The target is an HPr family phosphocarrier protein from Coprococcus catus: MISAQVTIHTPHGLHLRPAGELAEEALKYRCRVSLAHGDKEISAKSLLGILSLCIRQDTEITVVCDGMDEQEALEGMVQFIEHL

The starting design is an antibody Fv, numbered sequentially along each chain: VH: DVQLQESGPSLVKPSQTLSLTCSVTGDPSDDFLVSWIRKFPGNRLEYMGYVVSEDSAFYNPSLKSRISITRDTSKNQYYLDLNSVTTEDTATYYCANVLLDYWGQGTLVTVSA VL: DIVLTQSPATLSVTPGNSVSLSCRASQSVDKYLHWYQQKSHESPRLLIKYASTRLSGIPSRFSGSGSGTDFTLSINSVETEDFGMYFCQQSYDDVFTFGGGTKLEIK

In silico complex, binder last:
Amino acid sequence: MISAQVTIHTPHGLHLRPAGELAEEALKYRCRVSLAHGDKEISAKSLLGILSLCIRQDTEITVVCDGMDEQEALEGMVQFIEHL
Amino acid sequence: DVQLQESGPSLVKPSQTLSLTCSVTGDPSDDFLVSWIRKFPGNRLEYMGYVVSEDSAFYNPSLKSRISITRDTSKNQYYLDLNSVTTEDTATYYCANVLLDYWGQGTLVTVSA
Amino acid sequence: DIVLTQSPATLSVTPGNSVSLSCRASQSVDKYLHWYQQKSHESPRLLIKYASTRLSGIPSRFSGSGSGTDFTLSINSVETEDFGMYFCQQSYDDVFTFGGGTKLEIK
């Protein structure tokens, strides 16, 4: 299990458009990919879960990857989020 | 495989509340969220909003004071309430998934005295 | 609201010929522009998502291009089943908006 912190810079946070793109990226990886903020941790493969976090612009979140491709997943997710 | 079907009245009087139901069948994923869209006479489409949970929904600001979208996940049903309707609310109402790649057949609602 | 302006309003074409439909946004929507077909008495059908990604089951004669404010839907060798309305829609902003449509009709 590995993790990294990233900041969400999209103008309206993880609203429907970036949340959908993020979920599609997470689905490329076999391991568990989670997002954590405050007391909540949800699957990054779940559009409903991501939207329920209510992440706003300039909010720092933690990406957590746990499984066989966790290193590739973490690197891919961080790079993807930086280019949202 | 996933199917959406709108139901409700086809005629509503001005000042009343328009209430519609979207029933989702097939095998929708856990990420299946429903939006409402309407098409006015003259082919203008307007996005109305979507619902995430009881405490979370997005509404088009043009409708915010009049619209409510809710869901009953145990029934796979989603509800649209539009208050204080006028003849300008006459349209074909569609439900669709939030990504707008699955649409219901649409239901024509006429607002007329 | 982000205004999407489609042109032309009506496009008459002989089957077998190729056409291009235009959608212009009032501000950049990046790649977040989608194309729909709606035939008479049917619901809208998503053809192209994210400017250029064709959905599964959509014929290869349909293609999309553009980014930012200028987008094009191209139909190579139009077939009789292609006649109908075409709409663009942006998902860049939370308030999704649609273009006014282009009617594709037989010449």

The site combines the target's helical residues Leu16, Arg17, Glu21, Leu47, Leu48, Leu51 and Ser52 with loop residues such as His12, His15 and Ser46. The heavy chain starts out against Ser46 and several leucines, and the light chain against His15, Leu16, Arg17 and Glu21. All structures and outcomes here are computed, not measured.

The first design mutates heavy-chain valine 98 to glutamate and light-chain tyrosine 32 to glutamine. Predicted affinity decreases. Val98 originally packs against the target's Leu16, and Tyr32 against its Arg17 and Glu21. The variant cannot be placed reliably, but a charge beside a leucine and the loss of an aromatic ring are both plausible costs.

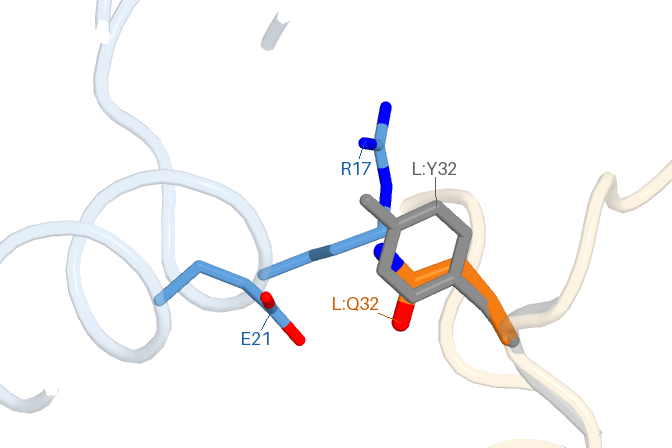
Light-chain tyrosine 32 (old side chain, gray) to glutamine (new, orange), overlaid on the earlier pose beside the target's Arg17 and Glu21 (blue). Here and below, any dashes link polar atoms that lie close in one sampled model; the discussion ignores those that don't recur across predictions.

Mutating light-chain tyrosine 92 to tryptophan and aspartate 94 to asparagine also lowers predicted affinity. Tyr92 lies against the target's Arg17 and hydrogen-bonds to it through its own backbone, while Asp94 hydrogen-bonds to the target's His15. The new pose is too uncertain to show what becomes of these contacts.

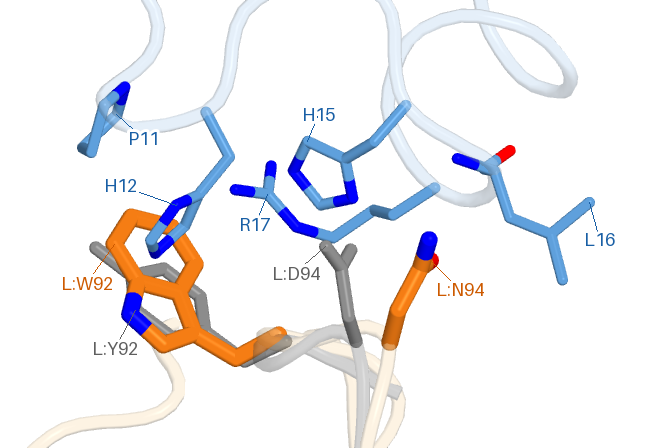
Light-chain tyrosine 92 to tryptophan and aspartate 94 to asparagine, overlaid on the earlier pose near the target's His12, His15 and Arg17.

With heavy-chain aspartate 30 to glutamate and light-chain aspartate 94 to tyrosine, predicted affinity increases sharply. Heavy-chain residue 30 only grazes the target's Leu48 in either form. Tyr94 trades the hydrogen bond for packing against both His12 and His15 of the target. This broader contact probably outweighs the loss of heavy-chain Asp31's bond to the Leu48 backbone. Both mutations are carried forward.

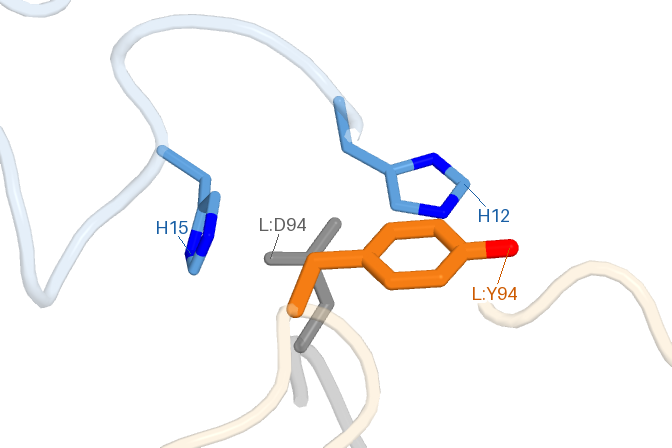
Light-chain aspartate 94 to tyrosine, with the target's His12 and His15.

The next design adds heavy-chain leucine 99 to tyrosine and light-chain aspartate 30 to arginine, and predicted affinity increases. Neither old side chain holds a steady contact. Tyr99 now reaches the target's Leu47, and Arg30 forms a salt bridge with its Glu21, although it also approaches the like-charged Arg17. Heavy-chain Tyr50 loses its packing on the target's Leu16. Either new contact could explain the gain, and both mutations are kept.

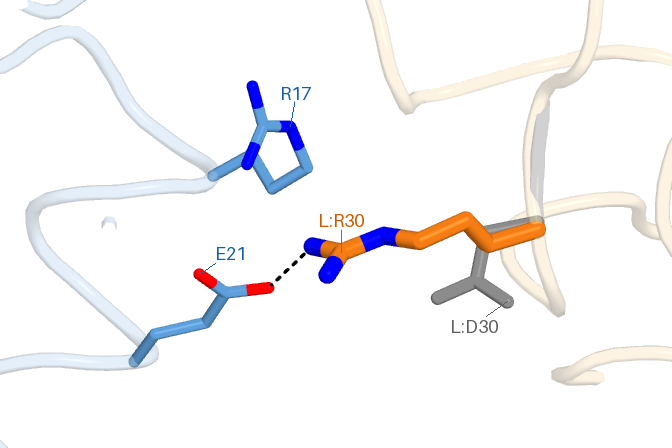
Light-chain aspartate 30 to arginine, with the target's Arg17 and Glu21.

Heavy-chain tyrosine 99 to isoleucine and light-chain tyrosine 92 to glutamine together decrease predicted affinity relative to the best design so far. Gln92 keeps the backbone bond and packing with the target's Arg17, and heavy-chain Tyr50 regains Leu16. Ile99, however, loses Leu47, suggesting that it lacks tyrosine's reach.

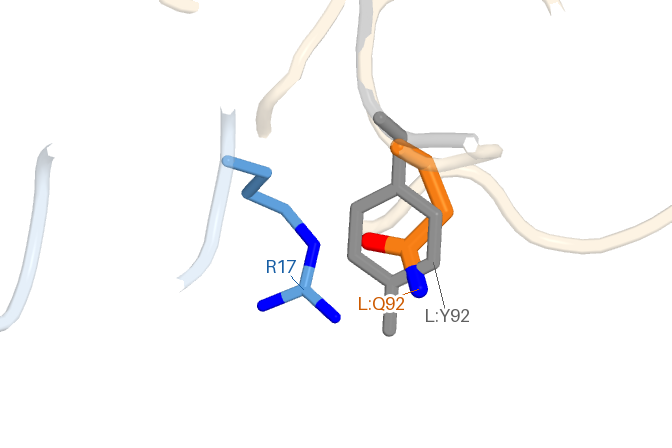
Light-chain tyrosine 92 to glutamine, with the target's Arg17.

When heavy-chain serine 53 to threonine is paired with light-chain phenylalanine 96 to threonine, predicted affinity increases. Thr53 gains only a glancing contact with the target's Ser52, and Thr96 gives up phenylalanine's packing on Leu16. The benefit may be indirect: heavy-chain Tyr50 packs on Leu16 again, Leu33 gains the target's Leu47, and Asp31 hydrogen-bonds to its Ser46. This becomes the best design so far.

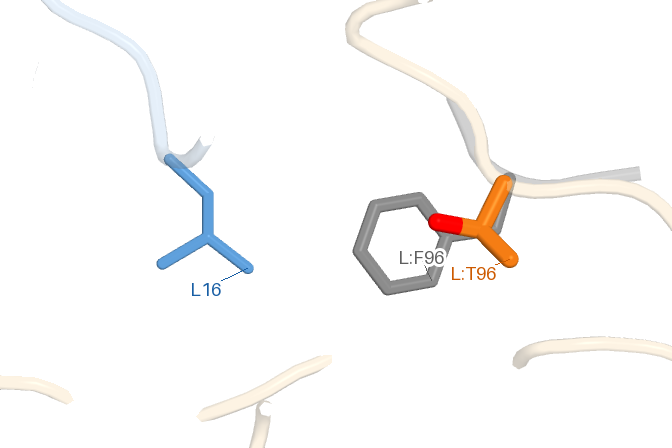
Light-chain phenylalanine 96 to threonine, with the target's Leu16.

Heavy-chain leucine 33 to valine, with light-chain serine 91 to leucine, brings a large decrease in predicted affinity. Leu33 packs against the target's Leu47 and Leu48, whereas the shorter valine only brushes Leu48. Heavy-chain Val52 picks up Leu48, but Tyr50 loses Leu16. Light-chain residue 91 skims the target's Arg17 either way. Thinner hydrophobic packing is a likely cost, though the added bulk at 91 may also matter.

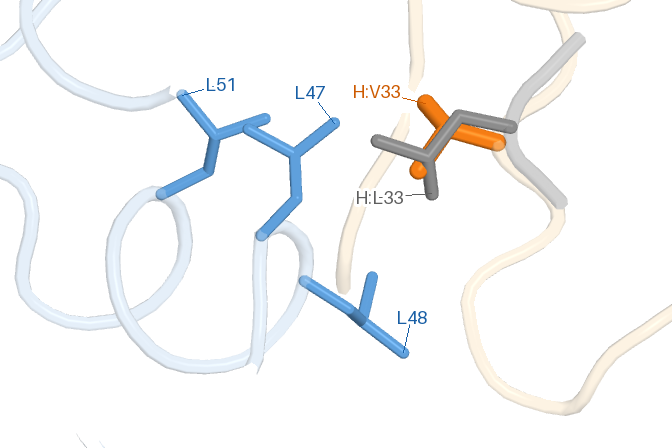
Heavy-chain leucine 33 to valine, with the target's Leu47, Leu48 and Leu51.

A design with light-chain tyrosine 32 to arginine and aspartate 93 to leucine shows a steep decrease in predicted affinity. In the best design so far, Tyr32 packs on the target's Arg17 and Glu21 and hydrogen-bonds to the latter, while Asp93 hardly meets His15. No dependable pose emerges, so harm from losing the ring and placing a positive charge near Arg17 is only an inference.

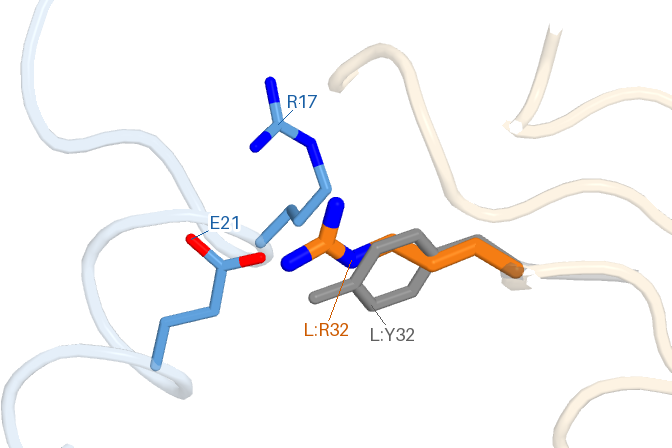
Light-chain tyrosine 32 to arginine, overlaid on the earlier pose beside the target's Arg17 and Glu21.

Heavy-chain aspartate 101 to glutamine and light-chain leucine 55 to valine leave predicted affinity about the same. Neither position steadily touches the target before or after, and the mutations are not retained.

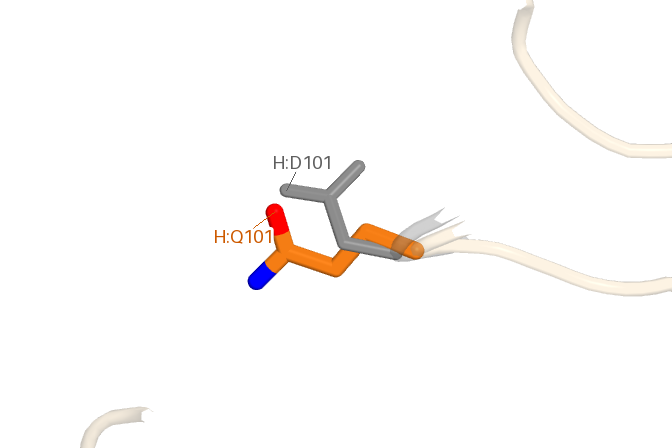
Heavy-chain aspartate 101 to glutamine, with no target residue near enough to draw.

Combining heavy-chain serine 56 to asparagine with light-chain arginine 30 to serine makes little difference to predicted affinity. Ser56 grazes the target's Leu51 and Cys54, whereas Asn56 hydrogen-bonds to the Leu51 backbone. Ser30 loses both the Glu21 salt bridge and the close approach to Arg17. The effects may cancel or may each be small, and neither mutation is kept.

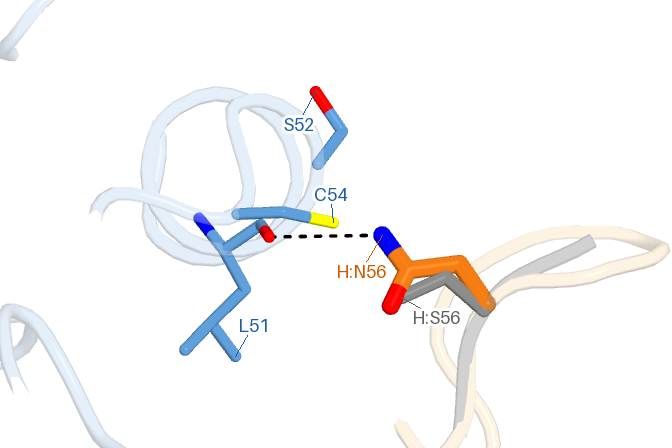
Heavy-chain serine 56 to asparagine, with the target's Leu51, Ser52 and Cys54.

After light-chain arginine 30 to aspartate and tyrosine 94 to proline, predicted affinity is essentially unchanged. Pro94 still packs on the target's His12 and His15, so an aromatic ring seems unnecessary there. The salt bridge again disappears without evident cost, perhaps because repulsion from the target's Arg17 offsets it. The best design so far stands.

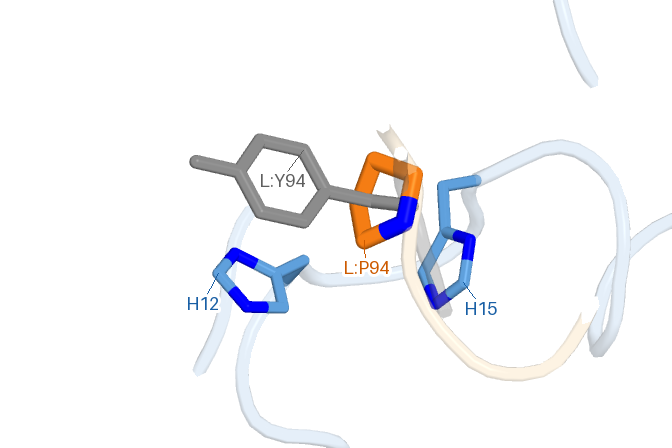
Light-chain tyrosine 94 to proline, with the target's His12 and His15.

Heavy-chain proline 28 to isoleucine and serine 56 to isoleucine also hold predicted affinity roughly level. Residue 28 has no steady contact in either form. Ile56 packs against the target's Ser52 and Cys54, but this brings no evident gain, and the pair is dropped.

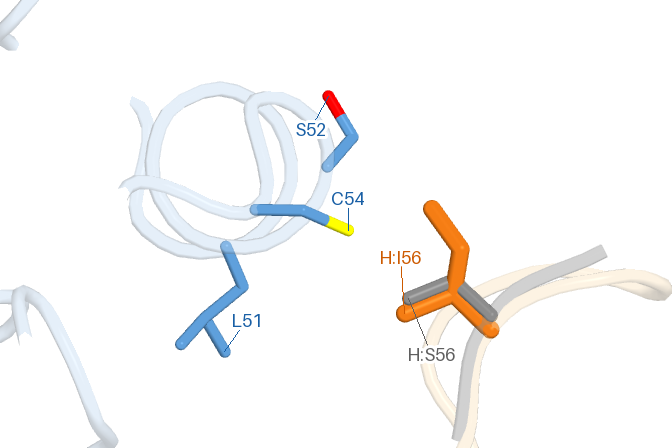
Heavy-chain serine 56 to isoleucine, with the target's Leu51, Ser52 and Cys54.

With heavy-chain leucine 33 to alanine and light-chain tyrosine 92 to asparagine, predicted affinity decreases. Asn92 retains its contacts with the target's Arg17 and adds a hydrogen bond. Ala33 still packs on the target's Leu48, joined by heavy-chain Val52, but loses Leu47. As with valine, that lost contact is a plausible cause, though removing the Tyr92 ring may contribute.

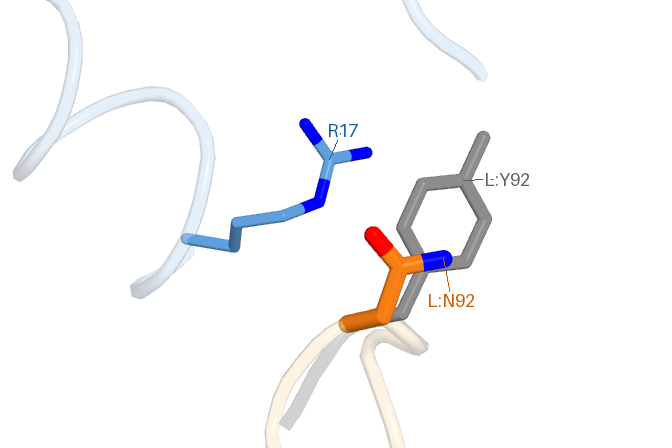
Light-chain tyrosine 92 to asparagine, with the target's Arg17.

Mutating heavy-chain tyrosine 99 to arginine and light-chain serine 91 to leucine decreases predicted affinity greatly. Arg99 loses tyrosine's packing on the target's Leu47 and finds no steady partner, while Leu91, like serine, only skims Arg17. Both designs containing Leu91 fare much worse, but both also weaken packing on Leu47, so the causes cannot be separated.

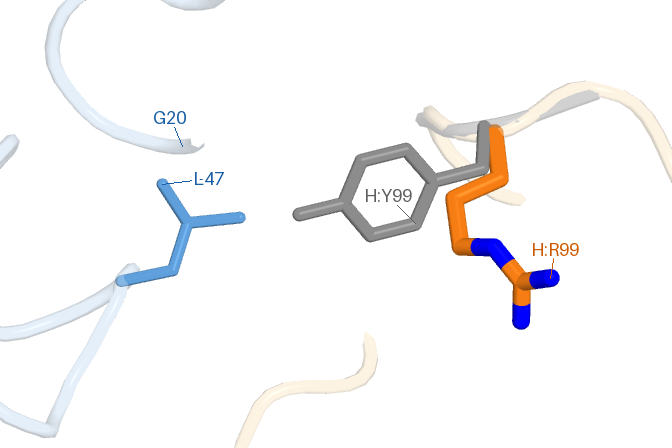
Heavy-chain tyrosine 99 to arginine, with the target's Gly20 and Leu47.

Light-chain tyrosine 32 to glutamate and tyrosine 94 to asparagine produce a large decrease in predicted affinity. Glu32 still packs on the target's Arg17, but replaces the hydrogen bond to Glu21 with a probably repulsive pairing of negative charges. Asn94 keeps both histidine contacts and hydrogen-bonds to the target's His12, which makes position 32 the likelier culprit.

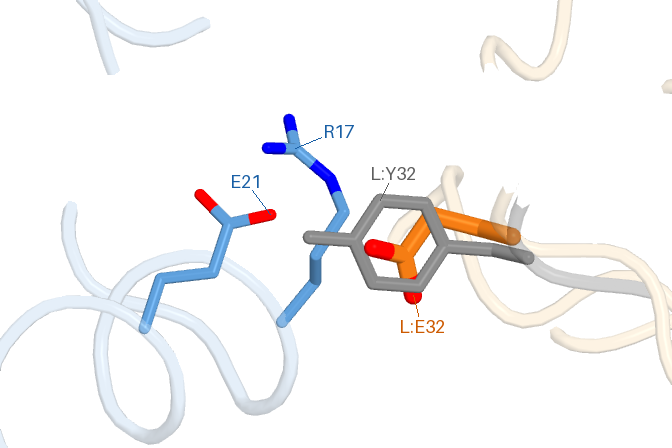
Light-chain tyrosine 32 to glutamate, with the target's Arg17 and Glu21.

The best design overall carries heavy-chain Glu30, Thr53 and Tyr99 with light-chain Arg30, Tyr94 and Thr96. Its modelled interface is confident, and its predicted affinity is far above that of the starting design: VH: DVQLQESGPSLVKPSQTLSLTCSVTGDPSEDFLVSWIRKFPGNRLEYMGYVVTEDSAFYNPSLKSRISITRDTSKNQYYLDLNSVTTEDTATYYCANVYLDYWGQGTLVTVSA VL: DIVLTQSPATLSVTPGNSVSLSCRASQSVRKYLHWYQQKSHESPRLLIKYASTRLSGIPSRFSGSGSGTDFTLSINSVETEDFGMYFCQQSYDYVTTFGGGTKLEIK

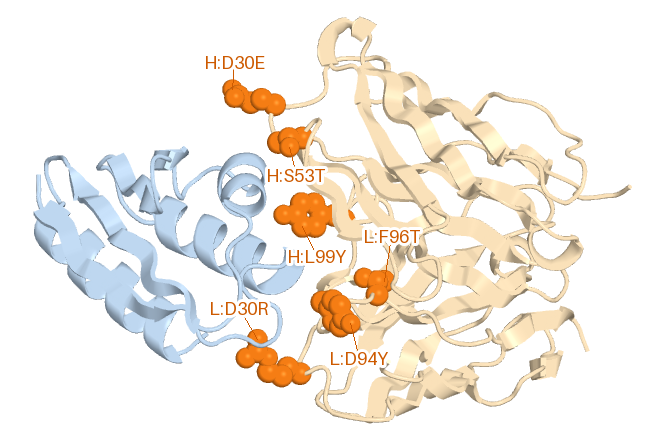
The final complex, with the target in pale blue, the binder in pale orange and the mutated side chains as orange spheres.

The predictions favor hydrophobic cover for this target's leucines: heavy-chain Leu33 and Tyr99 on Leu47, Leu33 on Leu48, Tyr50 and Val98 on Leu16, and Val52 on Leu51. Heavy-chain Asp31 adds hydrogen bonds to the target's Ser46 and the backbone of Leu47 and Leu48. On the light chain, they favor tyrosines at 32 and 92 around the target's Arg17 and Glu21, and tyrosine or proline at 94 against its histidines. Light-chain 96 accepts a small threonine, while light-chain 30 and heavy-chain 56 appear tolerant.

Because mutations come in pairs, individual effects remain inferences. With that caveat, the predictions argue against shortening heavy-chain Leu33, putting charge at heavy-chain 98 or 99, replacing light-chain Tyr32 or Tyr92, or putting leucine at light-chain 91. An extra hydrogen bond does not appear to make up for lost packing.